Designing a minibinder for a phosphopantetheine-binding protein

The target is a phosphopantetheine-binding protein from Erwiniaceae.

Target sequence: MDTDAGVDQRELRERIRQIIARCAALDSAAIDDSSWLAIDLYIDSLILTEIVYETEAAFAISIHESEMTGINQVADYYLLVANKLARR

Starting binder sequence: SELLKGFKSPEDKEIAEQALKLADEILKLEEEGKGLSKKEKRKKYRAINKKYIAPFKKEIASSDFAAAQKKGDAELQAKYLREFIKSRQ

Folding the sequences together gives this model.
Amino acid sequence: MDTDAGVDQRELRERIRQIIARCAALDSAAIDDSSWLAIDLYIDSLILTEIVYETEAAFAISIHESEMTGINQVADYYLLVANKLARR
Amino acid sequence: SELLKGFKSPEDKEIAEQALKLADEILKLEEEGKGLSKKEKRKKYRAINKKYIAPFKKEIASSDFAAAQKKGDAELQAKYLREFIKSRQ
Repeated sequence: MDTDAGVDQRELRERIRQIIARCAALDSAAIDDSSWLAIDLYIDSLILTEIVYETEAAFAISIHESEMTGINQVADYYLLVANKLARR
Repeated sequence: SELLKGFKSPEDKEIAEQALKLADEILKLEEEGKGLSKKEKRKKYRAINKKYIAPFKKEIASSDFAAAQKKGDAELQAKYLREFIKSRQ
């Protein structure tokens, strides 16, 4: 039970990390769940827009700008995407 | 620096010293990095943050400093770090 849920969540996190890494020109291995998007990863508004666009395409979801309020750490974004996937 | 005067706690002084170093390095890179691409600047700013920010990271991560960084405004970032230092005195 825990093993299956952990594998699915791990795969989702890895796909999101790869999107962030590509858009921000980072090594995906340097991205932790606790990383702050702004001060750890130095992601500005333009790069964040690219990350969202790539995420929407990769997962066939829609993320409204208002839903990004309060998204500060990588884990916040993972949970946002996971929630969108659970509801689609 | 005059901003470091008046700290009583060694821990608070160390935090203030690291924040001041970060502010100085941000301004130095902005001046010296004018010929660098945006991608190269981002890598260097990331390295500078990583070097100095840990002792006070959580205190400024969702503050005006982070907003200034999102705007790409080095002078404003340095200003808010100096204000952060004053707030700990």

All structures and changes in binding here are predicted, not measured.

Does predicted binding rise when the binder takes aspartate in place of Asn49, asparagine in place of Lys57, serine in place of Ala61 and arginine in place of Lys70?

No, it falls sharply, and no reliable complex emerges. Originally, Asn49 in helix 2 hydrogen-bonds to the backbone of target Ile39, loop residues Lys57 and Ala61 cover target Trp36 and Ile39, and Lys70 in helix 3 meets target Ala38. Lys57 also pairs with target Asp40, so removing its charge while adding an acid may be costly. The starting design remains the template, the best design so far.

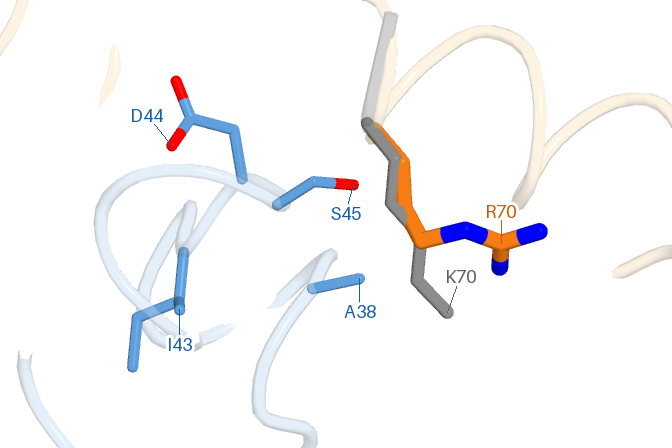
Arginine (orange) in place of Lys70 (gray), overlaid on the earlier pose, with target Ala38, Ile43, Asp44 and Ser45 (blue). Throughout, dashed lines are the polar contacts of just the one model drawn; the text counts only contacts that most of the models share.

What is the expected outcome of arginine in place of Ile53, tryptophan in place of Lys57, serine in place of Phe65 and tyrosine in place of Gln69?

Probably greatly diminished binding, with no dependable placement. In the template, Ile53 in helix 2 and Phe65 in helix 3 rest against target Ile39, while Gln69 bonds to the backbone of target Ala38. Polar replacements plausibly spoil the hydrophobic cover around Ile39.

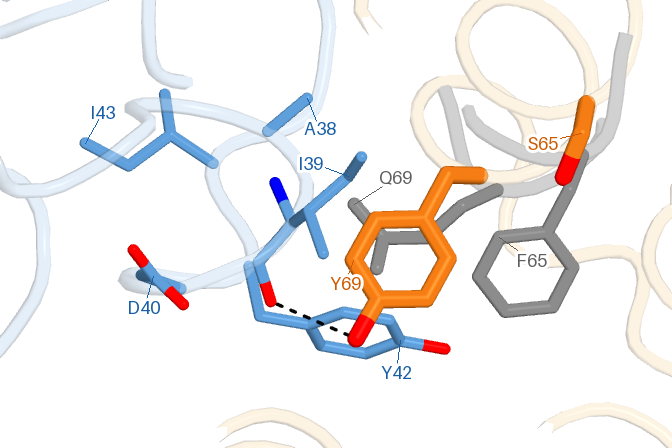
Tyrosine in place of Gln69 and serine in place of Phe65, with target Ala38, Ile39 and Tyr42.

What verdict would you give aspartate in place of Lys43, phenylalanine in place of Lys57, asparagine in place of Ala61 and histidine in place of Phe65?

Unfavourable; predicted binding drops steeply, and the arrangement is uncertain. The binder's Lys43 has no lasting contact, so suspicion falls on the other three positions, which normally cover target Ile39.

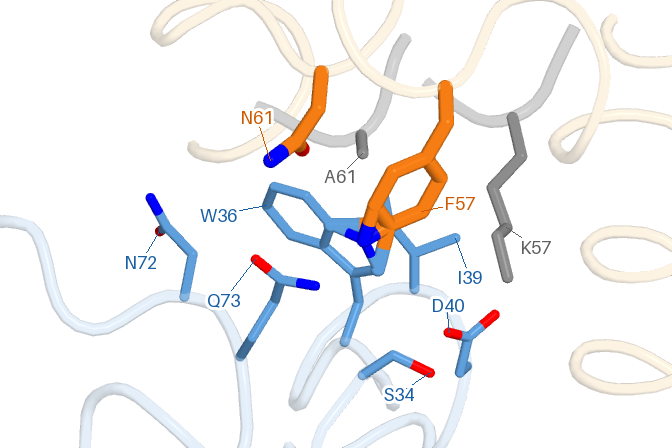
Phenylalanine in place of Lys57 and asparagine in place of Ala61, with target Trp36, Ile39 and Asp40.

Does recognition improve with tyrosine in place of Lys39, phenylalanine in place of Tyr45, methionine in place of Lys57 and leucine in place of Lys70?

No; predicted recognition is about the same, and the template stays. The binder shifts, losing its salt bridge to target Asp40, while Leu70 settles against target Leu37, Ala38, Ile43 and Leu48. Binder Arg42 also pairs with target Glu50, so gains may offset losses.

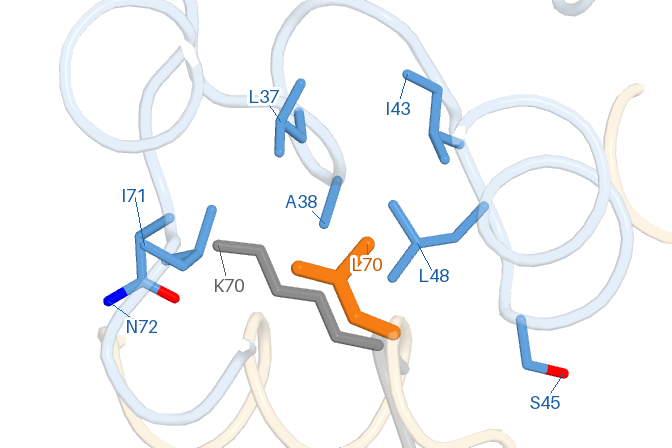
Leucine in place of Lys70, with the old binder overlaid on the new pose beside target Leu37, Ala38, Ile43 and Leu48.

Is binding predicted to rise with glycine in place of Ala66 and alanine in place of Gln77?

No, it stays roughly flat, and neither is kept. Position 66 in helix 3 only grazes the target either way. Gln77 in helix 4 loses its hydrogen bond to target Tyr42, which suggests that this bond is dispensable here.

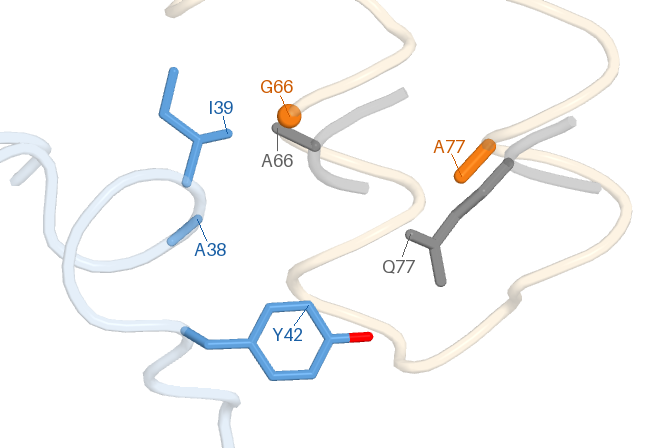
Glycine in place of Ala66 and alanine in place of Gln77, with target Ala38, Ile39 and Tyr42.

What would you expect from valine in place of Arg46, isoleucine in place of Asn49, methionine in place of Ile53 and leucine in place of Gln69?

Diminished binding is predicted, without a trustworthy complex. Arg46 in helix 2 normally bonds to the backbone of target Ala24 and Leu41, and binder Asn49 and Gln69 also grip the target's backbone. Hydrocarbon side chains cannot make those bonds, which may explain the decline.

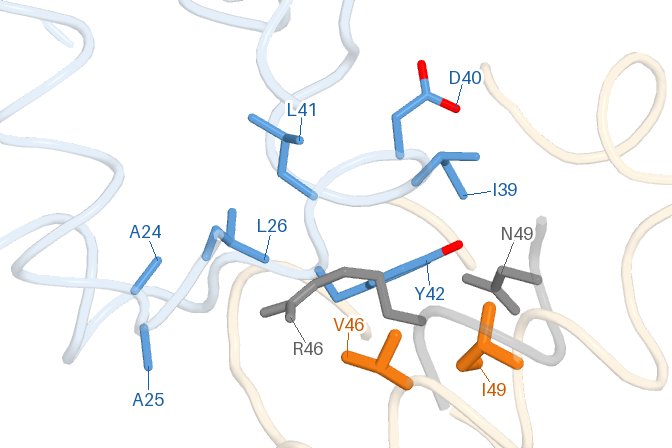
Valine in place of Arg46 and isoleucine in place of Asn49, with target Ala24, Ile39 and Leu41.

How would you judge lysine in place of Arg42 with glutamine in place of Asn49?

Unfavourable; computed binding goes far down, and the candidate cannot be placed reliably. Arg42 in helix 2 lies against target Tyr42 and Ile47. Both replacements are conservative, but lysine lacks arginine's flat end and glutamine is longer than asparagine, so shape may matter.

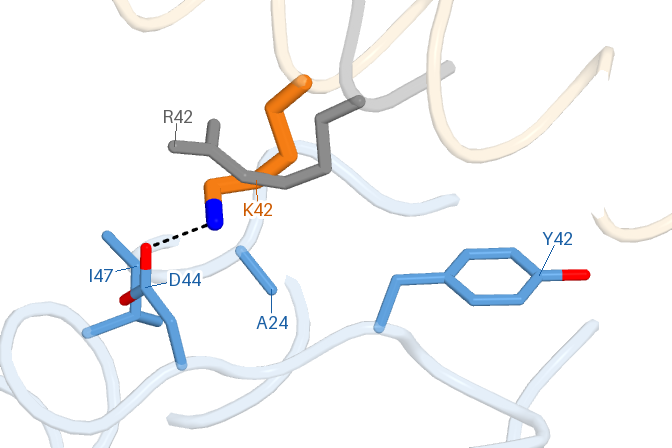
Lysine in place of Arg42, with target Tyr42, Asp44 and Ile47.

Do arginine in place of Tyr45 and tyrosine in place of Asn49 confer improved recognition?

No, predicted recognition worsens greatly, leaving no convincing pose. Helix 2 gives up both the ring that leans on target Tyr42 and the small amide that bonds to target Ile39. Either loss could be responsible.

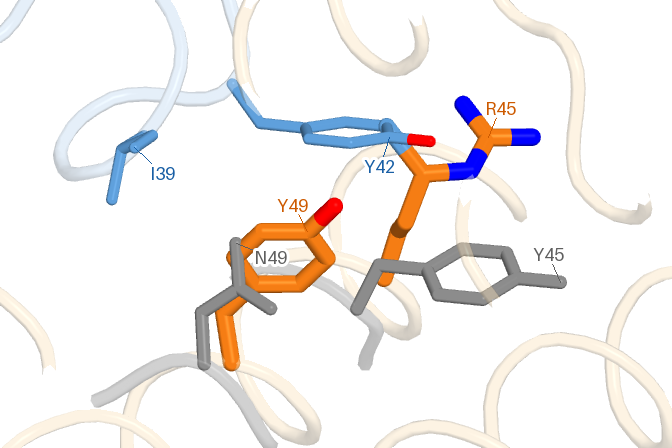
Tyrosine in place of Asn49 and arginine in place of Tyr45, with target Ile39 and Tyr42.

Does modelled binding rise with phenylalanine in place of Arg42 and asparagine in place of Gly72?

Yes, it rises, and both enter the template. Phe42 keeps the contacts with target Tyr42 and Ile47, which should suit an aromatic ring, and adds target Asp44. Loop residue Asn72 merely brushes that aspartate, while binder Lys38 gains a salt bridge to it. Neither replacement is tested alone.

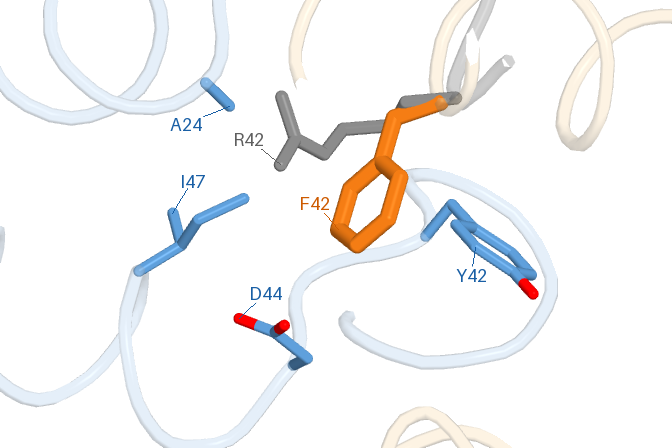
Phenylalanine in place of Arg42, with target Tyr42, Asp44 and Ile47.

What is the expected binding outcome of glutamate in place of Lys38 and leucine in place of Phe65?

Probably much weaker binding. The charge reversal in helix 2 removes the salt bridge to target Asp44, and the smaller Leu65 loses steady contact with target Ile39. A new bond from binder Gln69 to that isoleucine's backbone apparently cannot compensate.

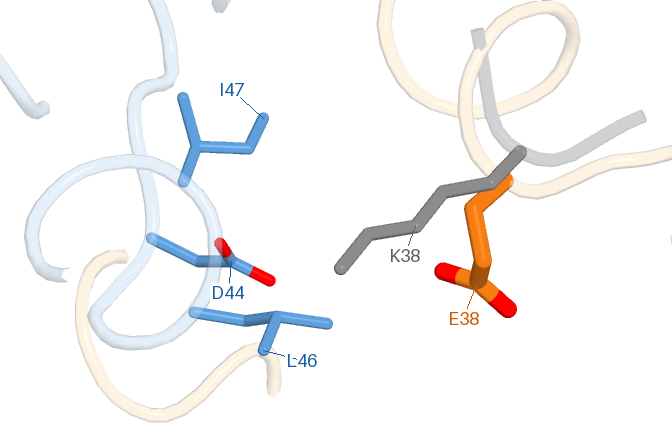
Glutamate in place of Lys38, with target Asp44, Leu46 and Ile47.

What verdict fits glutamate in place of Lys39, glutamine in place of Ala61, methionine in place of Gln69 and tryptophan in place of Gln77?

Unfavourable; predicted binding plunges, with no credible complex. In the template, Ala61 touches target Trp36, while Gln69 and Gln77 meet target Tyr42. Bulkier residues at 61 and 77 might crowd those rings.

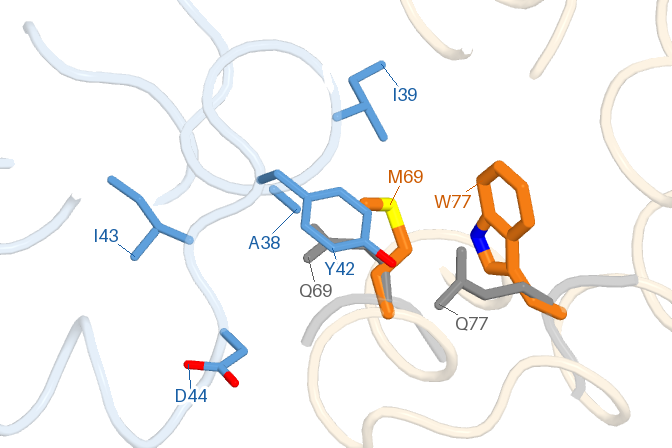
Methionine in place of Gln69 and tryptophan in place of Gln77, overlaid on the earlier pose, with target Ala38, Ile39 and Tyr42.

Is the target better recognised with tryptophan in place of Phe42 and arginine in place of Lys57?

No, modelled recognition worsens. Trp42 still meets target Tyr42 and Ile47 but loses Asp44. Arg57 preserves the salt bridge to target Asp40 and adds a bond to the backbone of target Ser34. The larger ring may fit less well, though arginine could share the blame.

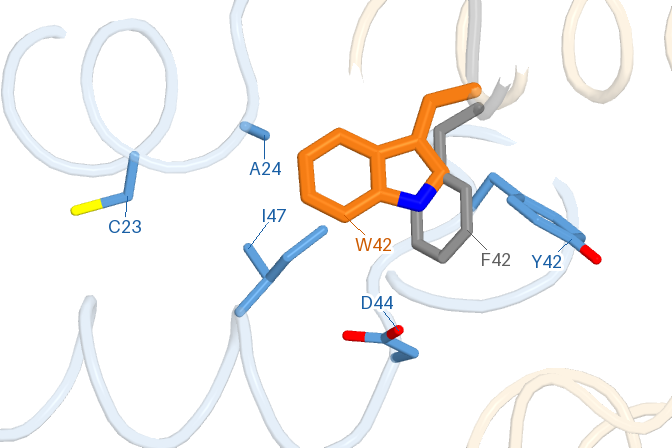
Tryptophan in place of Phe42, with target Tyr42, Asp44 and Ile47.

Does computed binding rise with histidine in place of Tyr45 and leucine in place of Lys70?

Yes, it rises, and this candidate becomes the template. His45 keeps a ring against target Tyr42 and adds a hydrogen bond to it. Position 70 trades contact with target Ala38 for Asp44, retaining the bonds its backbone already makes to target Ser45. Binder Lys38 and Ser62 also reach target Ile47 and Trp36 respectively, so the benefit may be spread widely.

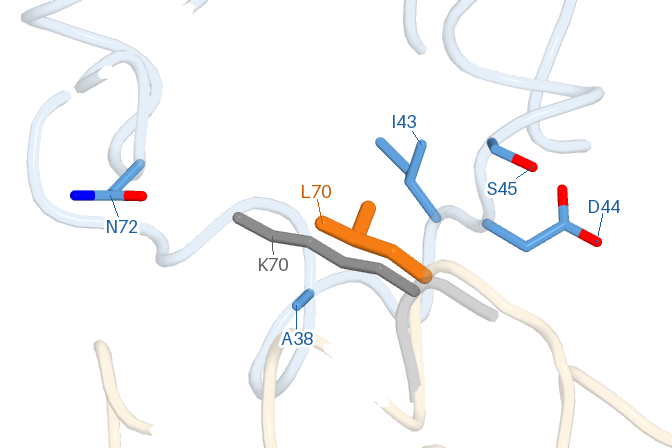
Leucine in place of Lys70, with target Ala38, Asp44 and Ser45.

What outcome is expected from leucine in place of Lys41 and glycine in place of Ala61?

Probably unchanged binding, so the template stands. Position 41 in helix 2 has no persistent contact either way. Glycine nearly loses touch with target Trp36 and Ile39, but binder Lys57 now meets that tryptophan, perhaps compensating.

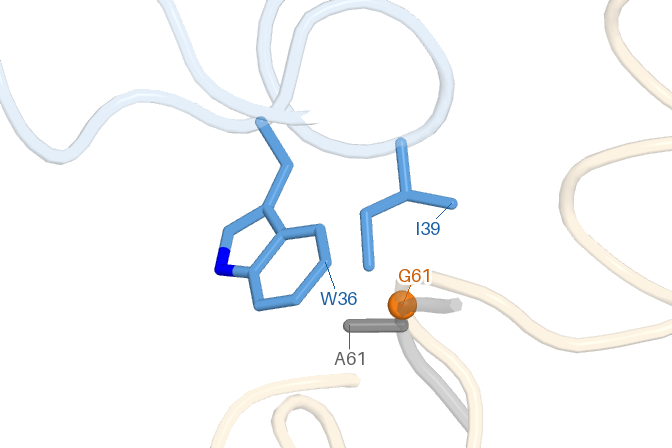
Glycine in place of Ala61, with target Trp36 and Ile39.

How would you rate glutamate in place of Lys39, leucine in place of Ile48, glycine in place of Ala54 and alanine in place of Ser87?

Favourable; predicted binding goes up, and all four join the template. Glu39 in helix 2 touches target Ala25 as lysine does. The others, in helix 2, the following loop and helix 4, have no regular target partner. Binder Gln77 gains packing against target Tyr42, but the contacts do not clearly explain the improvement.

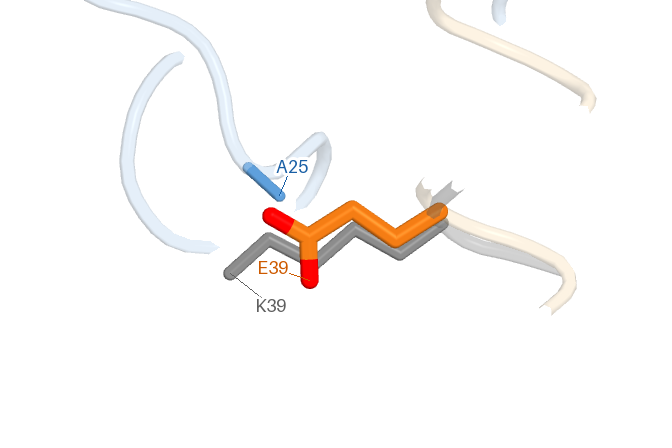
Glutamate in place of Lys39, with target Ala25.

Do glutamine in place of Asn49 and methionine in place of Leu70 improve recognition?

No, predicted recognition worsens. Gln49 keeps the bond to target Ile39 and reaches target Tyr42, while Met70 adds target Ala38 and Leu48. Binder Gln77, however, loses its packing against that tyrosine. The longer side chains may disturb the fit despite touching more residues.

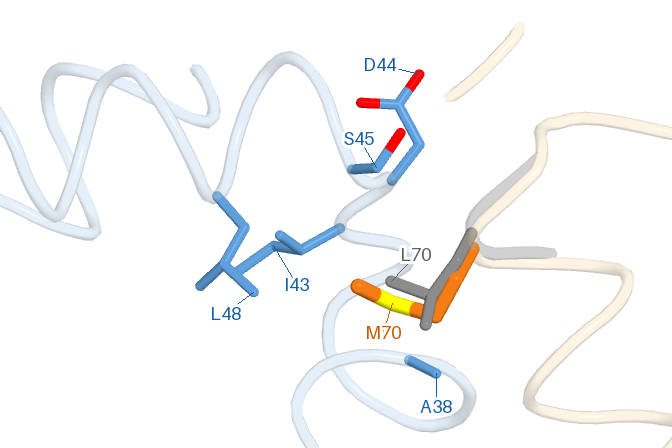
Methionine in place of Leu70, with target Ala38, Asp44, Ser45 and Leu48.

The best design overall carries Glu39, Phe42, His45, Leu48, Gly54, Leu70, Asn72 and Ala87. It is predicted to bind far better than the start, with a confidently modelled interface.

Final binder sequence: SELLKGFKSPEDKEIAEQALKLADEILKLEEEGKGLSKEEKFKKHRALNKKYIGPFKKEIASSDFAAAQLKNDAELQAKYLREFIKARQ

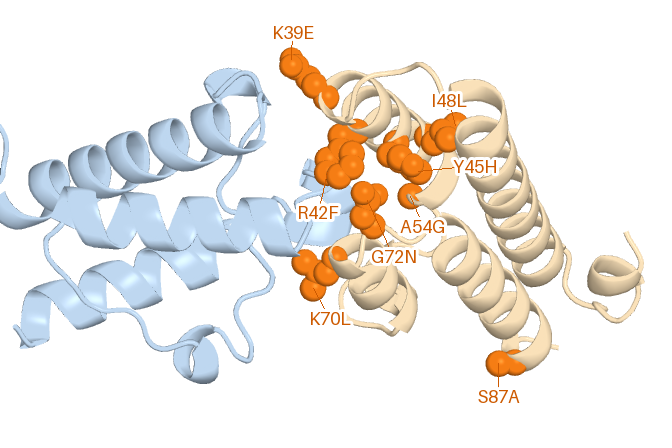
The final complex, with the target pale blue, the binder pale orange and side chains that differ from the start as orange spheres.

The predictions favour a binder that encloses target Ile39 and Tyr42. Hydrophobic Ile53 and Phe65 and small Ala61 cover the isoleucine, while Phe42, hydrogen-bonding His45, Gln69 and Gln77 surround the tyrosine. Binder Arg46 and Asn49 hold the target's backbone, Lys38 and Lys57 pair with target Asp44 and Asp40, and Leu70 lies against Asp44 while its backbone bonds to target Ser45.

They disfavour replacing binder Asn49, Phe65 or Gln69, since every candidate doing so fares worse. They also caution against an acid at binder position 38, tryptophan at 42, or trading backbone-bonding side chains for hydrophobic ones. Because replacements always come in groups, each single-position preference remains an inference.